Designing a minibinder for a DUF4065 domain-containing protein

The target is a DUF4065 domain-containing protein from Eubacteriales.

Target sequence: MSSVKTISELMLSFGSMSNKKIQKICYYAYSWYLTLYGEQLAPFQFEAWVHGPVSRELYHYYKSYGWSDIPQYHGLVMVDNEMAAFARKIWTLYGSYSADELEQMSHKEYPWQAARGTCRYYESSDTLLDDDDIIAYFSKNKDFFISA

Starting binder: HLPILRRLSDKQLLALAIVGIALEEAERNGEPTDEALAAAIWSGADIGETIEQVAARFRRLAERNGLSNAEMRRAVEAEMERRAQ

Folding the sequences together gives this model.
Amino acid sequence: MSSVKTISELMLSFGSMSNKKIQKICYYAYSWYLTLYGEQLAPFQFEAWVHGPVSRELYHYYKSYGWSDIPQYHGLVMVDNEMAAFARKIWTLYGSYSADELEQMSHKEYPWQAARGTCRYYESSDTLLDDDDIIAYFSKNKDFFISA
Amino acid sequence: HLPILRRLSDKQLLALAIVGIALEEAERNGEPTDEALAAAIWSGADIGETIEQVAARFRRLAERNGLSNAEMRRAVEAEMERRAQ
């Protein structure tokens, strides 16, 4: 299992992105990895924030950038070839979406909606997304990942 | 009823509501939560504004209308609720 920081650096190796965008990219990486392999990619704990799923640990690594983009990571990322290929696939599927588009996608998906419960869309919540809800939702969409 | 709010976009209203929450948290606790601060920064970015610009607009609206920060936030939320119906 990779660290949260290692996965974030792996995704940043593909390009600069905003704080909001890296949260969503890592959320989809976590969700697909969990669904496809039955294992956690890293020890992410995603909370149902107003702007979609957010890992507090990931937020704290990059919060100093504020609304500015996090620069592309140019260092070494020590992962095996299978992890590198998986990360590239995630970037192929999601990397061209804006942060706002990814947020809107996550809002339409059951795992975030279930964790929000009865919250109004502008109300804060730190309720964790449930891994079982993630698996249930993404399992219905495996063809999207495999054939894209 | 604040007629000016009806002219704002959904994203502009959200930014105002979230900045209002952050201001109230700062008043109560000396600082906002990480969640409120991140939401404010990201909501401002969605409309091309810094948190300071959104906060300045929020304060001007509250002052112009004789409202506390909490009253102004509730007015923004009321307009958001009206649109959701």

All structures and effects described here are a model's predictions, plausible but unverified by measurement.

1. The mutant p.Glu35Gln/p.Glu77Asp alters binder Glu35, which packs against target Trp49 and Ser124 and hydrogen-bonds to the Ser125 backbone, and Glu77, which rests on target Tyr122. The binder bearing it is predicted to perform like the starting design, which is kept. Gln35 preserves those contacts, while the shorter Asp77 loses Tyr122. Neither that contact nor the charge at 35 appears essential here.

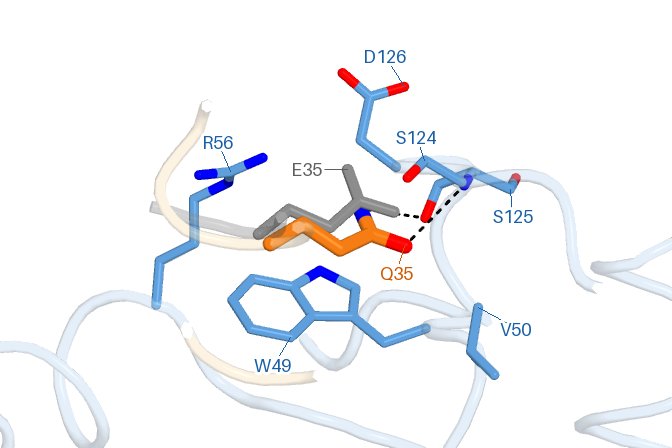
Binder p.Glu35Gln near target Trp49, Ser124 and Ser125, with the old side chain gray, the new one orange and target residues blue. Here and below, any dashes link polar atoms that lie close in one sampled model; only those that persist from model to model count as bonds in the text.

2. In p.Ala38Ser/p.Ala39Asn, both sites lie in binder helix 3: Ala38 sits against target Trp49 and Tyr59, and the Ala39 backbone hydrogen-bonds to target His51. The result is a looser predicted binder than the starting design. Ser38 keeps its neighbors, but Asn39 trades the bond for packing on Val50 and His51, and binder Trp42 loses Tyr59. The polar replacements may disturb a close fit.

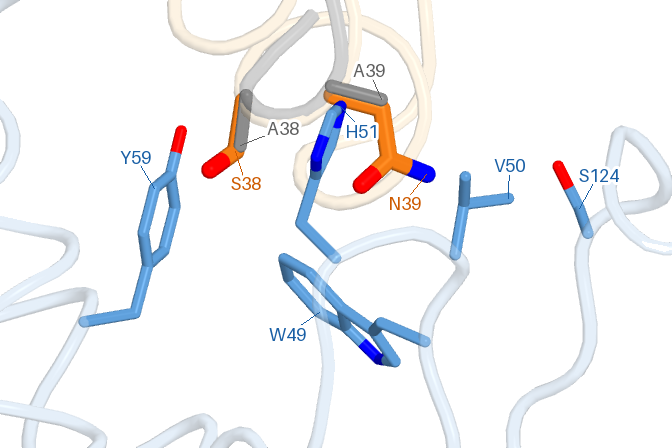
Binder p.Ala38Ser/p.Ala39Asn near target Trp49, His51 and Tyr59.

3. The mutant p.Ala38Met/p.Ala45Asn enlarges binder Ala38, beside target Trp49 and Tyr59, and Ala45, which touches target Trp67. In predicted binding, it is a large step backward. The model cannot place the binder reliably. Small side chains probably let helix 3 approach these rings, though either replacement could be responsible.

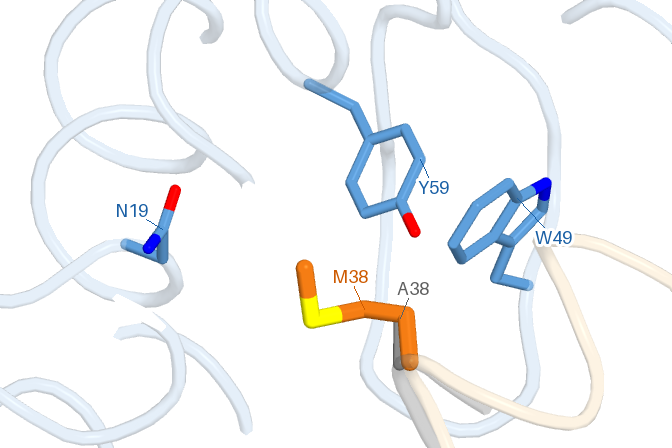
Binder p.Ala38Met near target Asn19, Trp49 and Tyr59.

4. Binder Ala38 changes again in p.Asp34Asn/p.Ala38Leu, along with Asp34, which packs on target Tyr59, hydrogen-bonds to His60 and forms a salt bridge with Lys63. This binder is predicted to underperform the starting design by far. No dependable complex emerges. Crowding at 38 would explain this mutant and the previous one, but the lost charge at 34 may also matter.

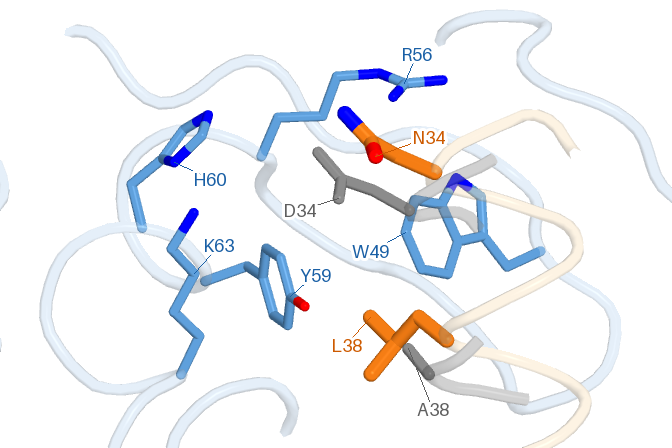
Binder p.Asp34Asn/p.Ala38Leu near target Trp49, Tyr59, His60 and Lys63.

5. The mutant p.Glu35Asp/p.Asp46Glu shortens binder Glu35, beside target Trp49, Ser124 and Ser125, and lengthens Asp46, which pairs with target Lys20 near the acidic Asp100 and Glu103. It is expected to bind more loosely than the starting design. Glu46 keeps the same partners, but Asp35 reaches only Trp49. Binder Lys11 loses its salt bridge to target Asp100, and binder Asp34 switches from Lys63 to Arg56. With charges unchanged, side-chain length seems to matter.

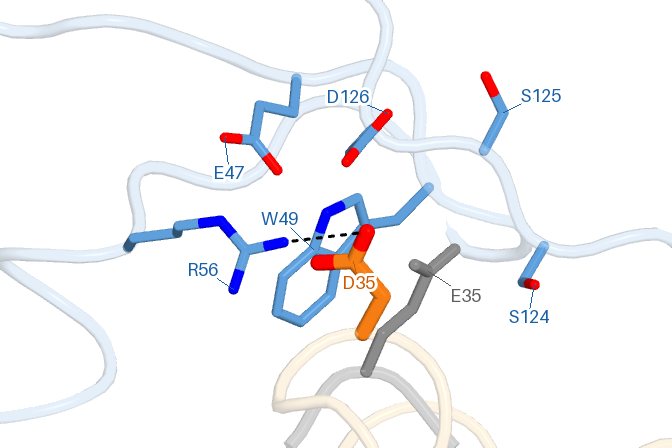
Binder p.Glu35Asp near target Trp49, Ser124 and Ser125.

6. In p.Glu35Gln/p.Trp42Phe/p.Glu49Leu/p.Arg57Glu, binder Glu35 changes along with Trp42, which nestles among target Asn19, Lys20, Trp49, His51, Val54 and Tyr59. Binder Glu49 only grazes target Trp67, and Arg57 has no stable partner. For predicted binding, this is a step backward. Phe42 misses Val54 and Tyr59, Gln35 loses Ser124, and binder Asp34 leaves Tyr59. Since Gln35 is tolerated in mutant 1, an underfilled site at 42 is the likeliest cause.

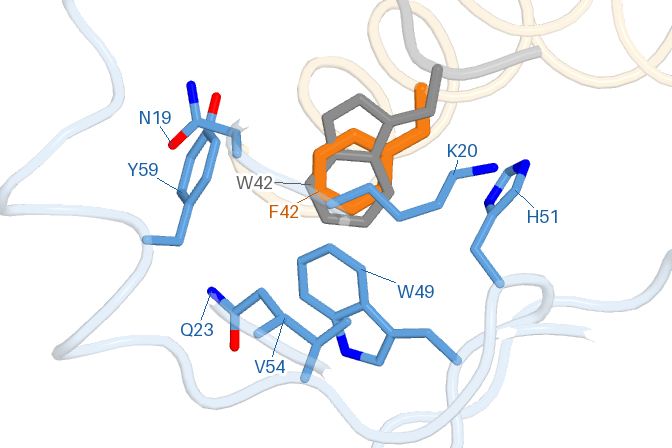
Binder p.Trp42Phe near target Lys20, Trp49, His51, Val54 and Tyr59.

7. The mutant p.Leu14Ile/p.Glu35Met replaces Leu14 in binder helix 2, which rests on target Tyr122, and Glu35, bonded to the target Ser125 backbone. The binder bearing it is predicted to underperform the starting design. Ile14 shifts to Tyr121, and Met35 packs on Trp49, Ser125 and Asp126 without the hydrogen bond. Leaving Tyr122 or putting a nonpolar group at a polar site could each be costly.

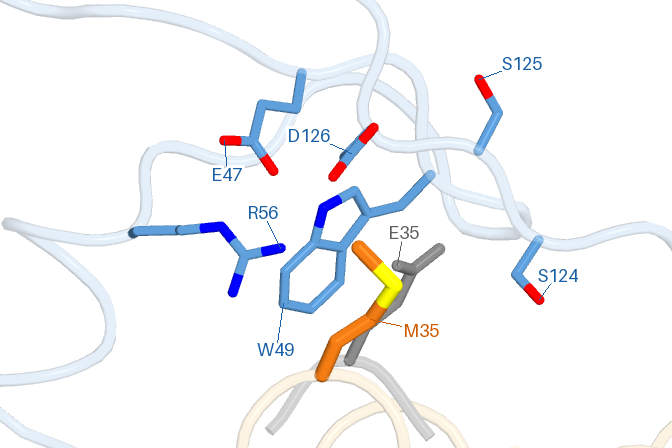
Binder p.Glu35Met near target Trp49, Ser125 and Asp126.

8. The mutant p.Ala26Ile/p.Ala70Ser changes alanines in binder helices 2 and 5, neither in steady contact with the target. It is a tighter predicted binder than the starting design and is carried forward as the best design so far. The new residues also stay clear of the target. Binder Asp34 gains a salt bridge to target Arg56, while binder Glu35 leaves Ser124 and Ser125 and nears the like-charged Asp126. These mixed shifts do not clearly explain the gain.

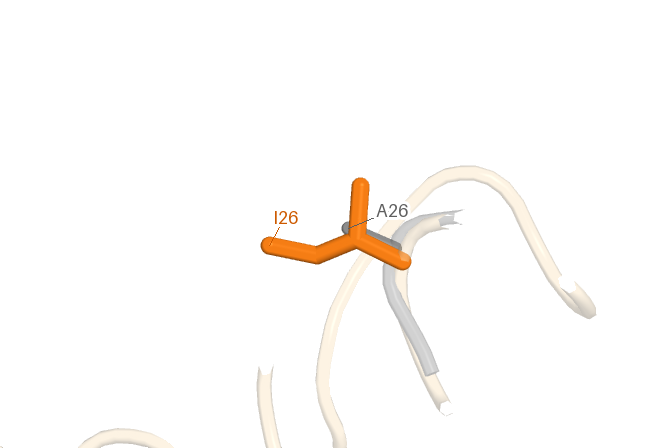
Binder p.Ala26Ile, with no target residue close enough to draw.

9. In p.Ile18Met/p.Thr33Ser, binder Ile18 of helix 2 only brushes target Val50 and His51, and loop residue Thr33 has no lasting contact. In predicted binding, this is a large improvement over the best design so far, and both replacements are kept. Met18 packs on Val50 and Tyr122, while Ser33 remains uninvolved. The long, flexible methionine probably reaches nonpolar surface that branched isoleucine cannot, although it is not tested alone.

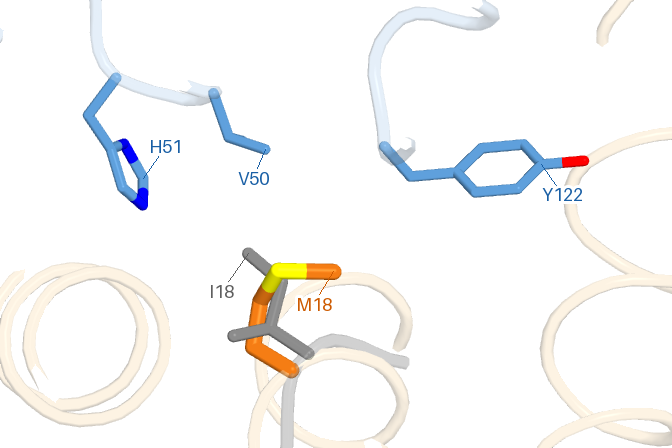
Binder p.Ile18Met near target Val50, His51 and Tyr122.

10. The mutant p.Glu35Ser/p.Leu37Glu/p.Ala45Asp/p.Met80Leu alters binder Glu35, now paired with target Arg56, and Leu37, Ala45 and Met80, which respectively skim target Tyr59, pack on Trp67 and cover Tyr121 and Tyr122. It is predicted to underperform the best design so far. Glu37 hydrogen-bonds to Tyr59 and Leu80 keeps both tyrosines, but Ser35 loses Arg56 and Asp45 hardly meets Trp67. Binder Ala39 also loses its bond to His51. These losses apparently outweigh the new bond.

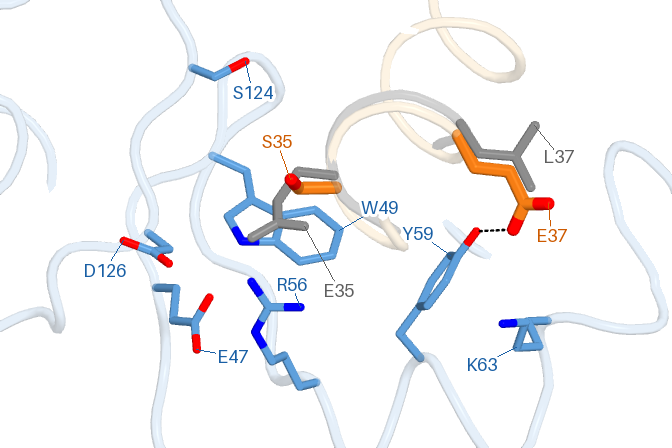
Binder p.Glu35Ser/p.Leu37Glu near target Trp49, Arg56 and Tyr59.

11. The mutant p.Lys11Val/p.Glu77Tyr replaces binder Lys11, salt-bridged to target Asp100, and Glu77, which touches target Tyr122. It is expected to bind more loosely than the best design so far. Val11 has no partner. Tyr77 stays on Tyr122, but binder Met18 loses Val50, and binder Glu81 stops packing on Arg120 and Tyr122. Both the missing salt bridge and the bulky ring may contribute.

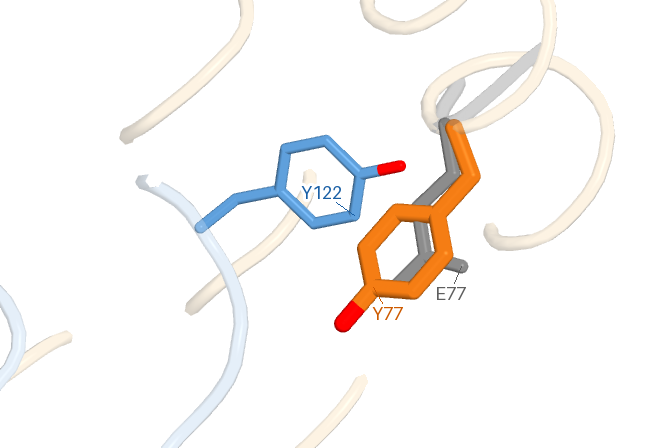
Binder p.Glu77Tyr beside target Tyr122.

12. In p.Leu14Phe/p.Met18Glu/p.Leu37Phe/p.Ser43Arg, binder Leu14 and Met18 share target Tyr122, with Met18 also on Val50; Leu37 skims target Tyr59, and Ser43 hydrogen-bonds to target His51. Predicted binding takes a large step backward. Arg43 keeps the bond and Phe37 stays marginal, but Phe14 moves to Tyr121 and Glu18 scarcely reaches Val50. Binder Glu35 trades Arg56 for Ser124 and Ser125. Losing the nonpolar packing around Tyr122 is a likely cause.

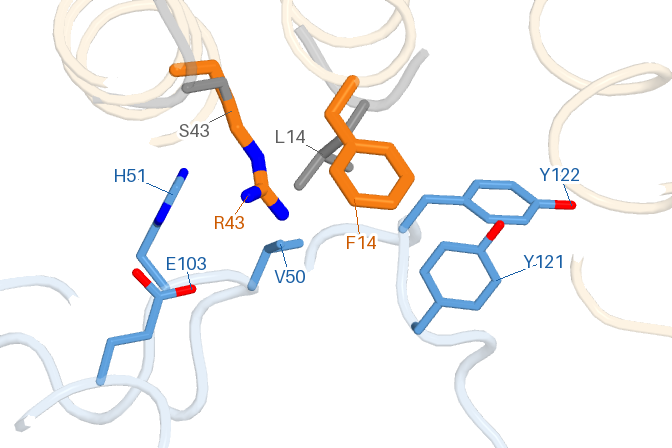
Binder p.Ser43Arg/p.Leu14Phe near target His51, Tyr121 and Tyr122.

13. The mutant p.Ile41Val/p.Glu81Arg trims binder Ile41, which lies on target Gly66 and Trp67, and reverses the charge of Glu81, salt-bridged to target Arg120 and hydrogen-bonded to Tyr122. The binder bearing it is predicted to match the best design so far and is not adopted. Val41 keeps its contacts, and Arg81 retains its packing and hydrogen bond despite facing a like charge. The salt bridge therefore seems dispensable.

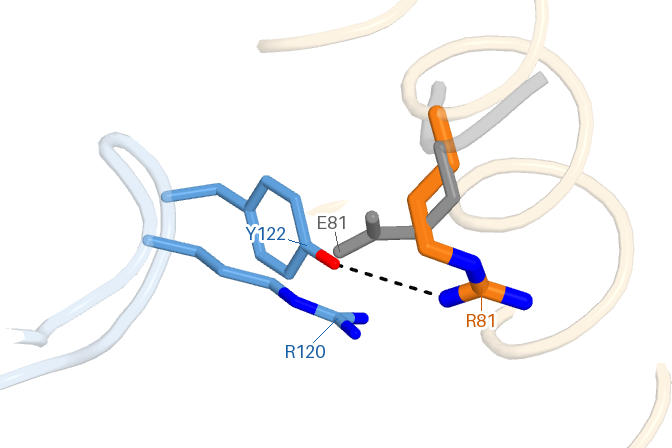
Binder p.Glu81Arg beside target Arg120 and Tyr122.

14. The mutant p.Leu14Met/p.Glu81Asp changes binder Leu14 and Glu81, both against target Tyr122, the latter also paired with Arg120. It is predicted to bind about as tightly as the best design so far, which stays. Met14 keeps Tyr122 and adds Val50 and Tyr121, while Asp81 preserves the glutamate's interactions. Both positions seem to accept similar chemistry, and the extra contacts bring no evident gain.

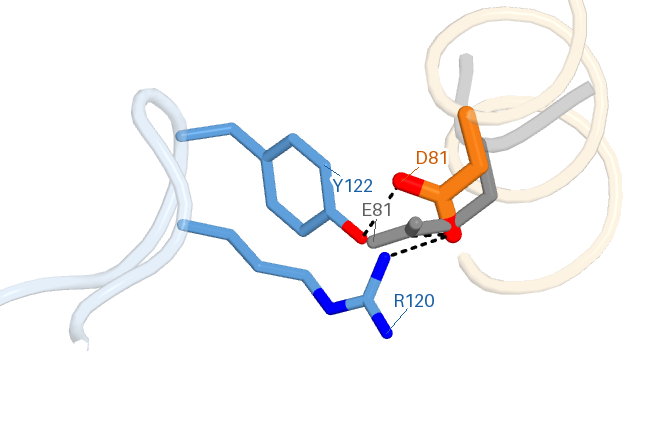
Binder p.Glu81Asp beside target Arg120 and Tyr122.

15. In p.Ile21Thr/p.Ile41Val/p.Arg57Glu/p.Glu77Ile, binder Ile21 grazes target Tyr122, Ile41 lies on Gly66 and Trp67, Arg57 has no steady partner, and Glu77 packs on Tyr122. In predicted binding, this improves on the best design so far, and all four replacements are kept. Thr21 brushes Ser124, Glu57 stays free, Val41 and Ile77 keep their partners, and binder Asp34 gains target Trp49. Nonpolar isoleucine may suit the tyrosine ring better than glutamate, but no replacement is isolated.

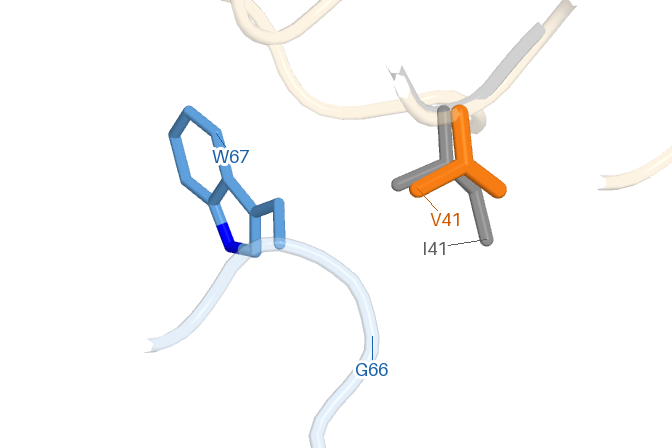
Binder p.Ile41Val beside target Gly66 and Trp67.

16. The mutant p.Trp42Tyr/p.Ser43Asn replaces binder Trp42, set among target Asn19, Lys20, His51, Val54 and Tyr59, and Ser43, hydrogen-bonded to His51. It is predicted to fall far short of the best design so far. The model finds no convincing placement. As in mutant 6, a smaller ring may fail to fill the site, though Asn43 could share the blame.

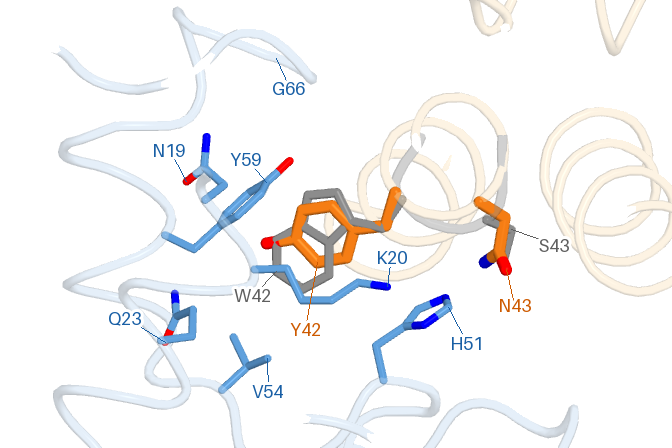
Binder p.Trp42Tyr/p.Ser43Asn near target Lys20, His51, Val54 and Tyr59.

17. The mutant p.Lys11Ala/p.Glu35Ala truncates binder Lys11 and Glu35, salt-bridged to target Asp100 and Arg56 respectively. It is a looser predicted binder than the best design so far. Ala11 makes no stable contact, and Ala35 keeps only Trp49. Relief from the like-charged target Asp126 apparently does not repay the lost ion pairs.

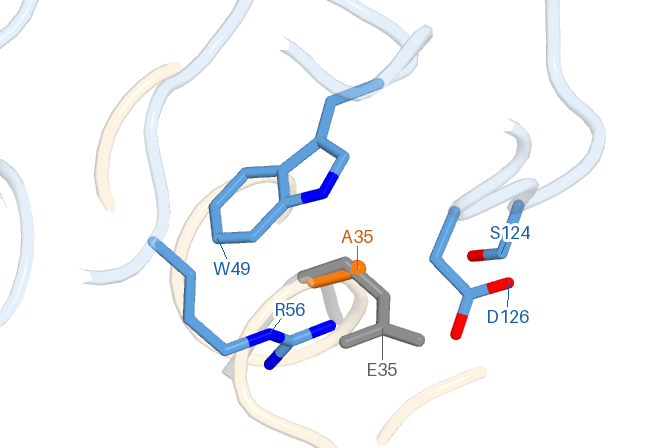
Binder p.Glu35Ala near target Trp49, Arg56 and Asp126.

18. In p.Leu14Tyr/p.Glu35Lys/p.Gly48Tyr/p.Glu81Leu, binder Leu14 and Glu81 touch target Tyr122, Glu35 and Glu81 pair with target Arg56 and Arg120, and Gly48 skims target Trp67. For predicted binding, this is a large step backward. Tyr14 spreads onto His51 and Tyr121, Tyr48 stays peripheral, Lys35 faces the like-charged Arg56, and Leu81 loses its polar bonds. Binder Lys11 and Met18 lose Asp100 and Val50. Repulsion at 35 and bulk at 14 may both contribute.

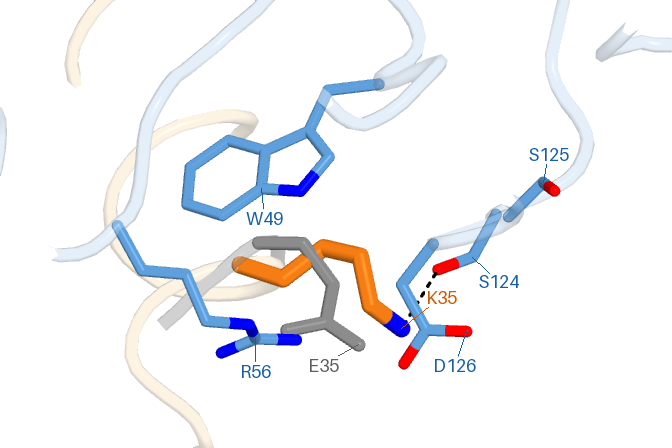
Binder p.Glu35Lys near target Trp49, Arg56 and Asp126.

19. The mutant p.Glu35Leu/p.Val41His/p.Thr50Leu/p.Ile77Trp replaces binder Glu35, against target Trp49 and Arg56; Val41 and Thr50, both on target Trp67; and Ile77, on target Tyr122. The binder bearing it is predicted to underperform the best design so far by a wide margin. No reliable complex is obtained, so the cause is uncertain; added bulk and the lost salt bridge are both candidates.

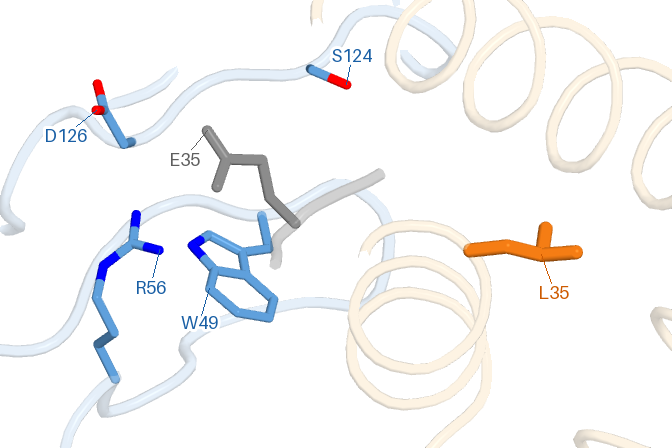
Binder p.Glu35Leu, laid onto the earlier design's pose, near target Trp49, Arg56 and Asp126.

The best design overall is mutant 15, which also carries the replacements of mutants 8 and 9. It is predicted to bind far better than the starting design, with a confidently modelled interface.

Final binder: HLPILRRLSDKQLLALAMVGTALEEIERNGEPSDEALAAAVWSGADIGETIEQVAAEFRRLAERNGLSNSEMRRAVIAEMERRAQ

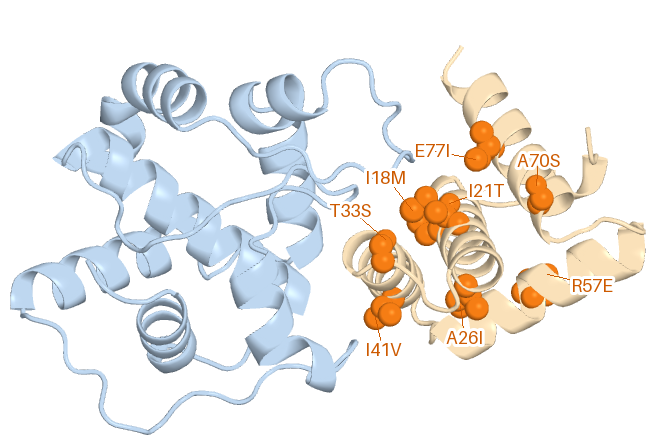
The final complex, with the target pale blue, the binder pale orange and side chains that differ from the start as orange spheres.

Because replacements come in groups, the preferences at single positions are inferences. The predictions favor a closely fitted binder helix 3, with tryptophan at 42 among target Lys20, His51, Val54 and Tyr59, alanine at 38, 39 and 45, and valine or isoleucine at 41 against target Trp67. Around target Val50 and Tyr122, they favor methionine at binder 18, leucine or methionine at 14, and perhaps isoleucine at 77. At 81, a hydrogen bond to Tyr122 seems to matter more than charge.

The favored polar contacts join binder Lys11 to target Asp100, binder Asp34 and Glu35 to target Arg56, binder Ser43 to target His51, and binder Asp46 to target Lys20. The predictions argue against bulk at binder 38, smaller rings at 42, aromatic residues at 14 or 77, a charge at 18 or 45, and short, nonpolar or positive side chains at 35.